# Shaping a minibinder against an Acidobacteriota carrier domain

A tryptophan sits near the N terminus of this carrier domain-containing protein from Acidobacteriota. Beyond it, leucine, valine and methionine side chains lie among acidic residues on a largely helical surface. The binder is a 90-residue helical miniprotein.

Target sequence: MLDWTMGLDLVEIVMRTEEEFDIEISDPEAEAIKTPGELINFVKTRPEVVRQELKEEEIRNRIWSILEDELGIKREEWTDNSRFIEDMNAG

Starting binder: DLFDVRELIGLPEDSGESPVDFVESVSDEELVRRVERGLTRVLGQPPSEKKLRKVVRILERAAKRSPPRDADTLRRLAAVVEAMRRRLAQ

Computed backbone of the complex, before any changes:
């Protein structure tokens, strides 16, 4: 079970990402993902996602939409290197 | 780890009682009180409807990945939290 150090927002982001791309993200894997860039890289390298033949831009756009929805932020307020908890107020 | 049934319902880690046994022994009303206190403590404020919805989804995901008895307990907790969420939505 995911823990409170990730916060409810980040857990929901992970779960929506699993649903969006039809993948499974283990608790240790989720705990290791700290930034949007790391989440995008994790998703784009999954065999399940590679088989869908999605361009990286499409993967990125879907993840960006999830982040905006769950955190209530506009895309221009963060970068791929922003940290979910410290910089984007995921809680 | 940290987000688990014990913390949600305020059952100390050094308690001799399993979360499954405890949840089976108490009423929904007691679970509501414990969940509200537990979430308020962790969040630093009373849980919003949006936060309660996220807790429901987390509990339901955990139930899918659990043995039958644990899954029943998690589903009951999810139902309690969903009832709390619906009250806030009114």
């Amino acid at each position: 079970m995911l823990d409170w150090t990730m916060g409810l927002d980040l857990v929901e982001i992970v779960m929506r990402t699993e649903e969006e791309f039809d993948i499974e993200i283990s608790d240790p894997e989720a705990e290791a993902i700290k930034t949007p860039g790391e989440l995008i890289n994790f998703v784009k390298t999954r065999p399940e996602v590679v088989r869908q033949e999605l361009k990286e831009e499409e993967i990125r756009n879907r993840i960006w939409s999830i982040l905006e929805d769950e955190l209530g932020i506009k895309r221009e307020e963060w970068t791929d290197n922003s940290r979910f908890i410290e910089d984007m107020n995921a809680g | 780890d940290l987000f688990d049934v014990r913390e949600l319902i305020g059952l100390p880690e050094d308690s001799g009682e399993s979360p499954v046994d405890f949840v089976e022994s108490v009423s929904d009303e007691e679970l509501v009180r414990r969940v509200e206190r537990g979430l308020t403590r962790v969040l630093g404020q009373p849980p919003s409807e949006k936060k309660l919805r996220k807790v429901v989804r987390i509990l339901e995901r955990a139930a899918k990945r659990s043995p039958p008895r644990d899954a029943d307990t998690l589903r009951r907790l999810a139902a309690v939290v969903e009832a709390m969420r619906r009250r806030l939505a009114q």

Structures and outcomes here are all computed, with each variant judged on its predicted interface and none tested in an assay.

Initially, binder helices 1 and 3 meet the target's Trp4, while helix 4 runs past target Leu8, Val11 and Met15, offering lysines and arginines to nearby carboxylates. Each variant is made from the best design so far, the parent.

## Arginine 57 to asparagine

This helix 4 substitution ranks better and is carried forward. Arg57 forms salt bridges with target Glu12 and Glu19, whereas the shorter, neutral Asn57 hydrogen-bonds to Glu12. The pose shifts, bringing binder Asp4 and Leu8 to target Trp4, so the gain may come from reseating the whole binder.

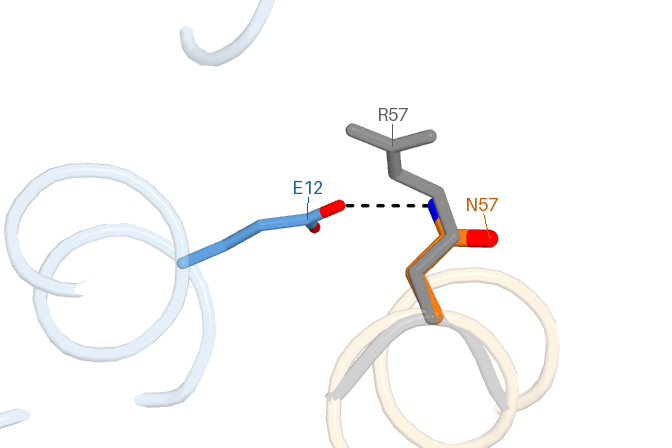
Arginine 57 to asparagine beside target Glu12, with the old side chain gray, the new one orange and target residues blue. Throughout, dashed lines are the polar contacts of just the one model drawn; a bond that most other predictions lack is treated as absent in the text.

## Arginine 61 to valine

Predicted affinity falls sharply with valine here. In the parent, Arg61 of helix 4 lies against target Met15 and Arg16 and pairs with Glu19. The variant cannot be placed with confidence, probably because valine has neither the reach nor the charge.

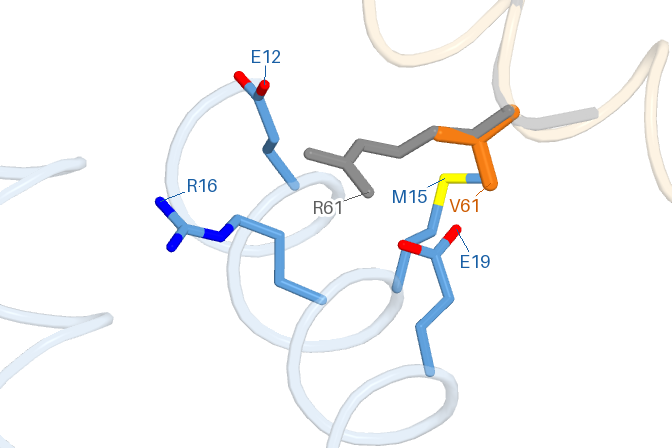
Arginine 61 to valine, with target Met15, Arg16 and Glu19.

## Leucine 2 to lysine and lysine 51 to tyrosine

The pair is inferior by the score. Lys2, in the binder's N-terminal loop, gains a salt bridge to target Glu18, and Tyr51 keeps helix 4 against target Leu8. However, binder Val55 leaves that leucine and Arg61 loses packing against target Glu19, which may outweigh the gain.

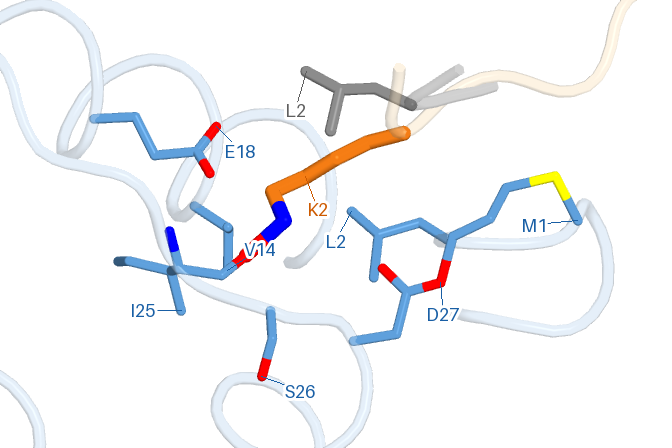
Leucine 2 to lysine, with target Leu2, Val14, Glu18 and Ile25.

## Lysine 51 to phenylalanine and arginine 65 to tryptophan

With these aromatics in helix 4, the modelled interface deteriorates. Phe51 loses hold of target Leu8. Arg65 bridges target Glu18 and Glu19 in the parent, but Trp65 sits by Val11, Val14, Asp27 and Ala30 in a different pose, apparently a poorer one.

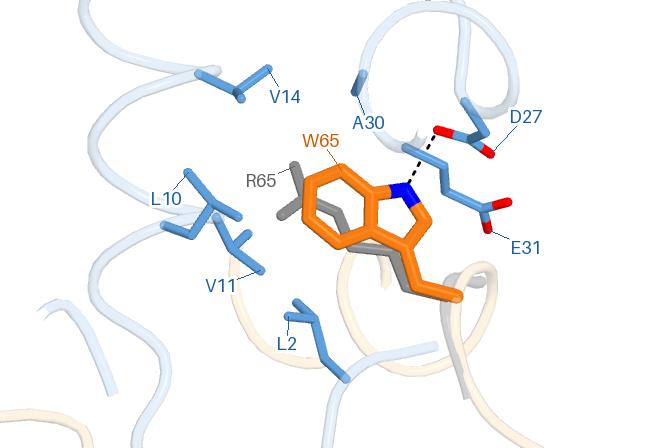
Arginine 65 to tryptophan, with target Val11, Val14, Asp27 and Ala30.

## Alanine 62 to glutamate

The variant ranks far worse. Ala62, on helix 4, only grazes target Met15, yet glutamate leaves the model without a reliable pose. A larger, negative side chain plausibly suits neither the methionine nor the acidic surroundings.

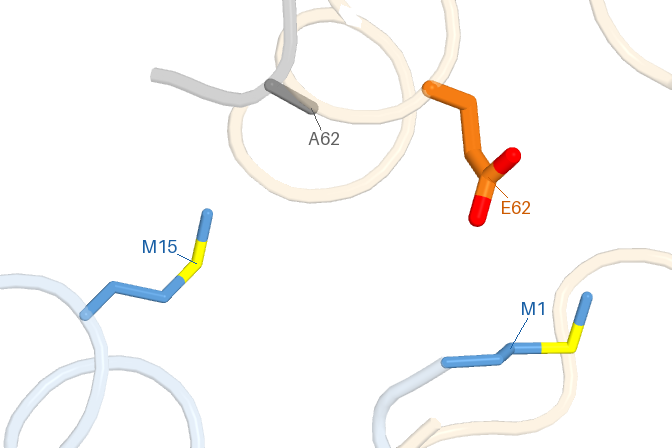
Alanine 62 to glutamate, near target Met1 and Met15.

## Aspartate 4 to proline and valine 42 to isoleucine

Predicted affinity rises, and this variant becomes the parent. Pro4 in helix 1 lays its ring against target Trp4, where aspartate makes a backbone hydrogen bond, and Ile42 in helix 3 preserves valine's contact with the same tryptophan. More nonpolar surface around the indole may help, though the two contributions cannot be separated.

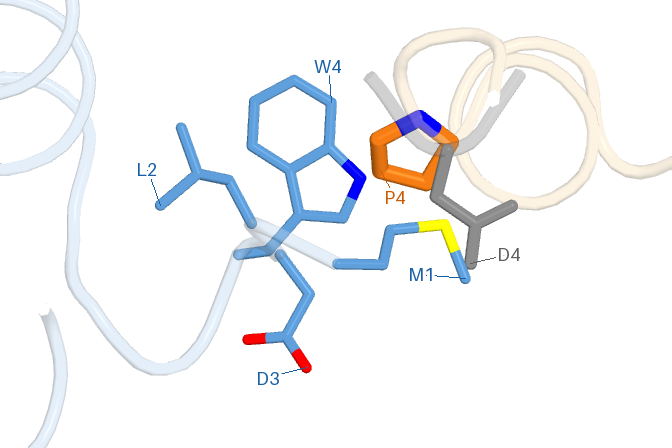
Aspartate 4 to proline, beside target Met1 and Trp4.

## Glutamate 7 to alanine and arginine 65 to aspartate

Together these are markedly inferior by the score, and no dependable complex emerges. Alanine trims away a helix 1 side chain that rests on target Trp4. Aspartate reverses the charge facing target Glu18 and Glu19, presumably turning attraction into repulsion.

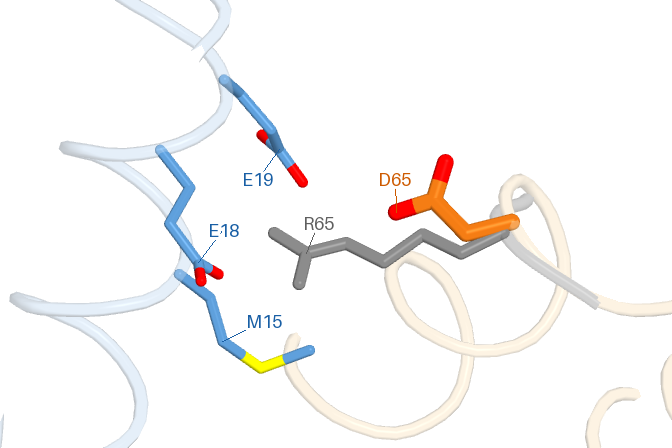
Arginine 65 to aspartate, with target Met15, Glu18 and Glu19.

## Leucine 43 to arginine and isoleucine 58 to arginine

The modelled interface deteriorates badly, leaving the binder's position uncertain. In the parent, Leu43 of helix 3 brushes target Leu8, and Ile58 of helix 4 nestles among target Leu8, Val11 and Glu12. However acidic the target is overall, this mostly hydrophobic patch seems a poor place for charge.

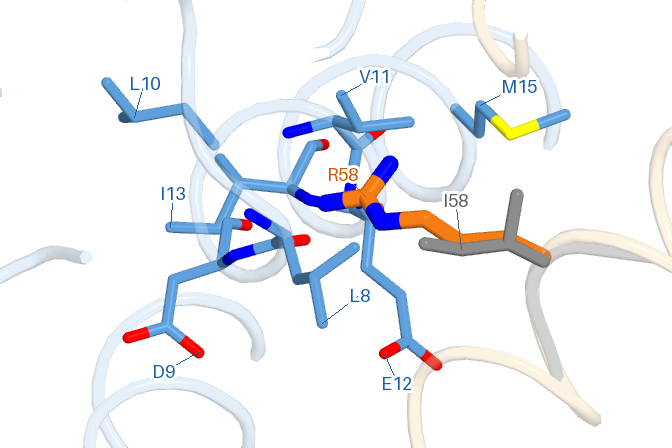
Isoleucine 58 to arginine, among target Leu8, Val11, Glu12 and Met15.

## Lysine 51 to glutamate and asparagine 57 to serine

The ranking is essentially unchanged, so the parent stays. Glu51 gives up a hydrogen bond to the backbone of target Gly91 but still leans on Leu8, while Ser57 retains the hydrogen bond to target Glu12. Position 51 apparently need not be positive.

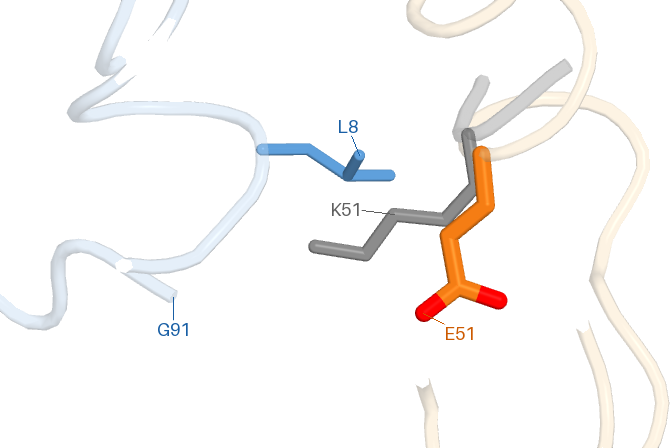
Lysine 51 to glutamate, with target Leu8 and Gly91.

## Phenylalanine 3 to serine and lysine 64 to arginine

This combination is superior by the score, and both substitutions are kept. Ser3 in helix 1 surrenders phenylalanine's contact with target Trp4. On helix 4, Arg64 reaches target Glu19, where lysine has no lasting partner. That salt bridge could explain the gain, but it is not tested alone.

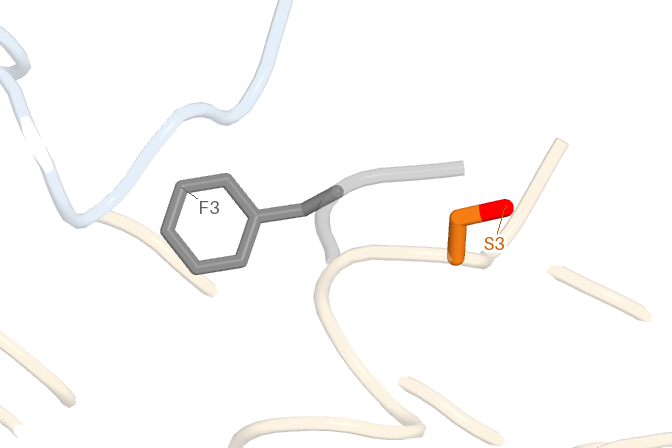
Phenylalanine 3 to serine, with no target residue close enough to be drawn.

## Valine 55 to threonine and isoleucine 58 to serine

Predicted affinity falls steeply, and the model no longer settles on a pose. Val55 covers target Leu8 in the parent, and Ile58 now touches target Leu2, Trp4, Leu8, Val11, Glu12 and Met15. Small hydroxyl side chains likely leave this hydrophobic centre underfilled.

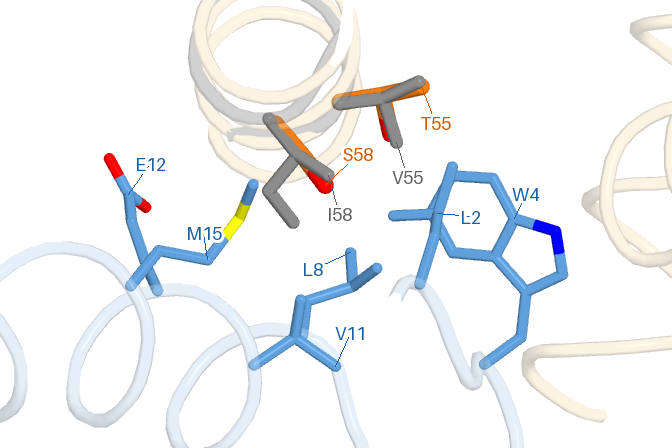
Valine 55 to threonine and isoleucine 58 to serine, facing target Trp4, Leu8, Val11 and Met15.

## Leucine 8 to glycine, leucine 59 to methionine and arginine 61 to histidine

The triple variant ranks much worse. Gly8 in helix 1 remains at the fringe of target Trp4, while Met59 in helix 4 drifts off it. His61 keeps target Met15 but loses the Glu19 salt bridge, a plausible cost, although glycine may also loosen its helix.

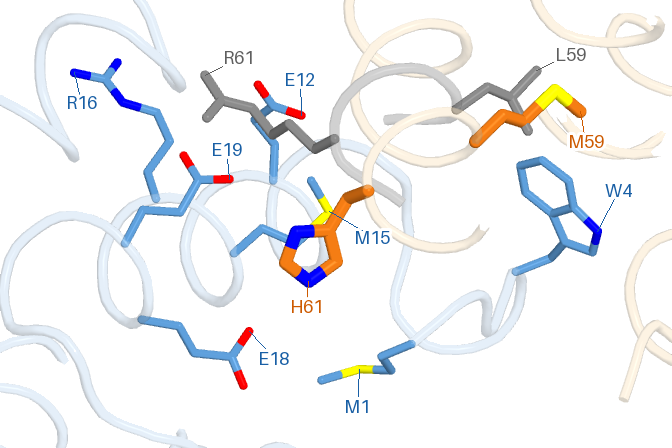
Arginine 61 to histidine and leucine 59 to methionine, with target Trp4, Met15 and Glu19.

## Leucine 8 to methionine and arginine 61 to tyrosine

Here the modelled interface deteriorates severely. Met8 sits more fully on target Trp4, and Tyr61 lies against target Met15 and Glu19 and hydrogen-bonds to Glu18. Yet the Glu19 salt bridge is gone and binder Ile58 slips off target Leu8. As with valine and histidine, packing seems unable to replace arginine's charge.

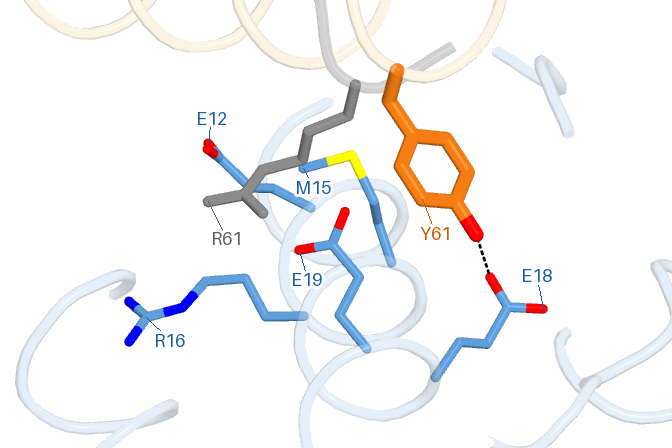
Arginine 61 to tyrosine, with target Met15, Glu18 and Glu19.

## Lysine 54 to leucine and arginine 65 to phenylalanine

This variant is far inferior by the score. Lys54, on helix 4, pairs with target Asp9, Glu12 and Glu70; leucine keeps the packing on target Leu8 and Asp9 but cannot form those bridges. Phe65 disengages from the target, so both ends of the charged stretch lose their partners.

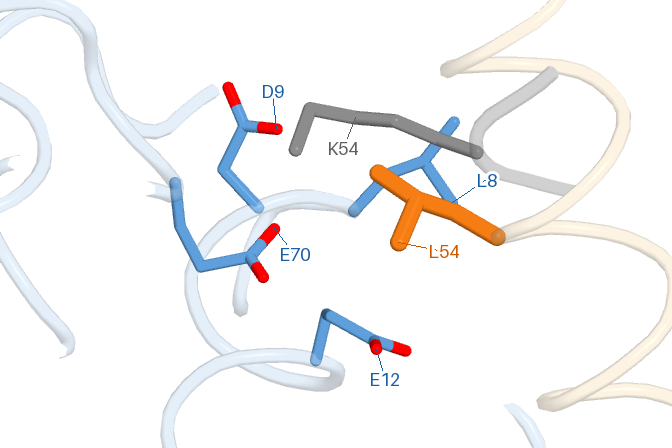
Lysine 54 to leucine, with target Leu8, Asp9, Glu12 and Glu70.

## Lysine 54 to tyrosine

On its own, this substitution ranks far worse and yields no trustworthy pose. Tyrosine puts a bulky neutral ring where lysine meets the target's clustered carboxylates. Taken with the leucine variant, this suggests that the pocket needs a positive charge.

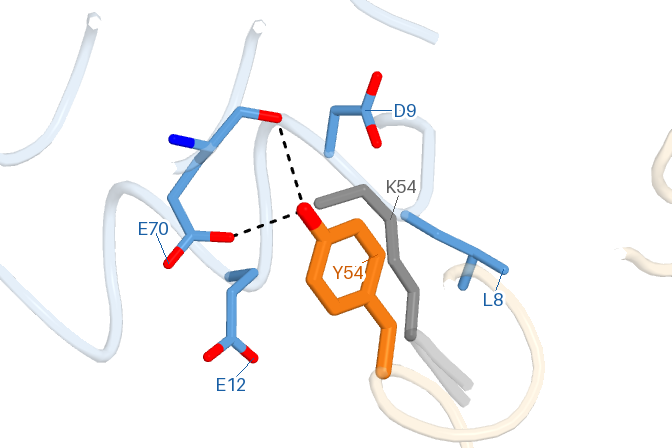
Lysine 54 to tyrosine, facing target Asp9, Glu12 and Glu70.

## Valine 20 to aspartate, threonine 40 to glutamate and leucine 74 to tyrosine

Predicted affinity rises, and all three pass into the parent. They sit in helices 2, 3 and 5, respectively, and none holds a steady contact with the target before or after. Binder Pro4 even loses its packing on target Trp4, so the contacts do not explain the gain.

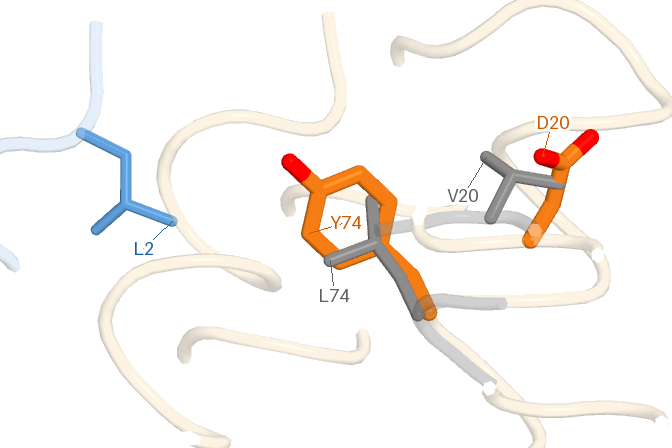
Leucine 74 to tyrosine and valine 20 to aspartate, with target Leu2.

## Proline 4 to threonine and isoleucine 42 to tyrosine

The variant ranks worse. Thr4 touches target Leu2 and Trp4 and hydrogen-bonds to the Leu2 backbone, in place of proline's backbone bond to Trp4. Tyr42 stays on the tryptophan, but binder Glu7 comes away from it. The larger ring may crowd the site, though either substitution could be responsible.

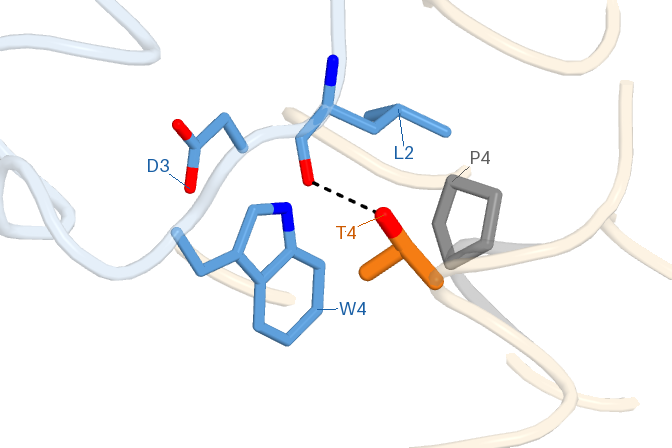
Proline 4 to threonine, with target Leu2, Asp3 and Trp4.

## The resulting design

The best design carries Ser3, Pro4, Asp20, Glu40, Ile42, Asn57, Arg64 and Tyr74. It ranks far better than the start, and its interface is predicted with confidence.

Final binder: DLSPVRELIGLPEDSGESPDDFVESVSDEELVRRVERGLERILGQPPSEKKLRKVVNILERAARRSPPRDADTYRRLAAVVEAMRRRLAQ

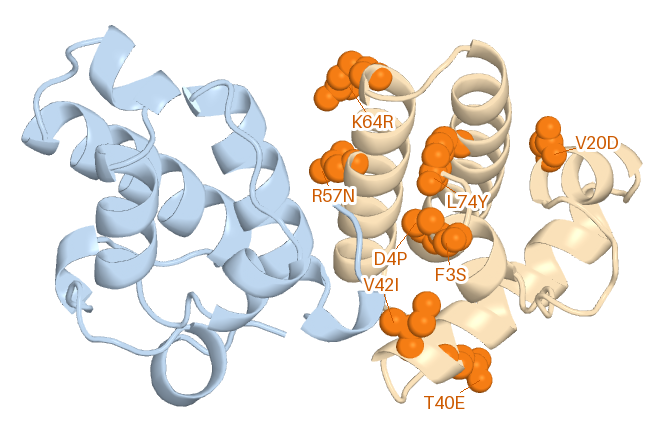
The final complex, with the target pale blue, the binder pale orange and side chains that differ from the start as orange spheres.

## What this target wants

The predictions favor a hydrophobic centre flanked by positive charge, mostly supplied by helix 4. Binder Ile58 spans target Trp4, Leu8, Val11 and Met15, with Val55 and Leu43 also covering Leu8. Pro4 hydrogen-bonds through its backbone to target Trp4, which binder Glu7, Leu8, Ile42 and Leu59 surround.

On one flank, Lys54 meets target Asp9, Glu12 and Glu70. On the other, Arg61 and Arg65 lie over target Met15 and pair with Glu19, with Arg65 also reaching Glu18. Between them, a short polar residue at position 57 suits target Glu12.

The models argue most directly against removing the charge at 54 or 61, or placing glutamate at 62. Combined substitutions also caution against polar residues at 58, aromatic or acidic ones at 65, and aromatics at 51.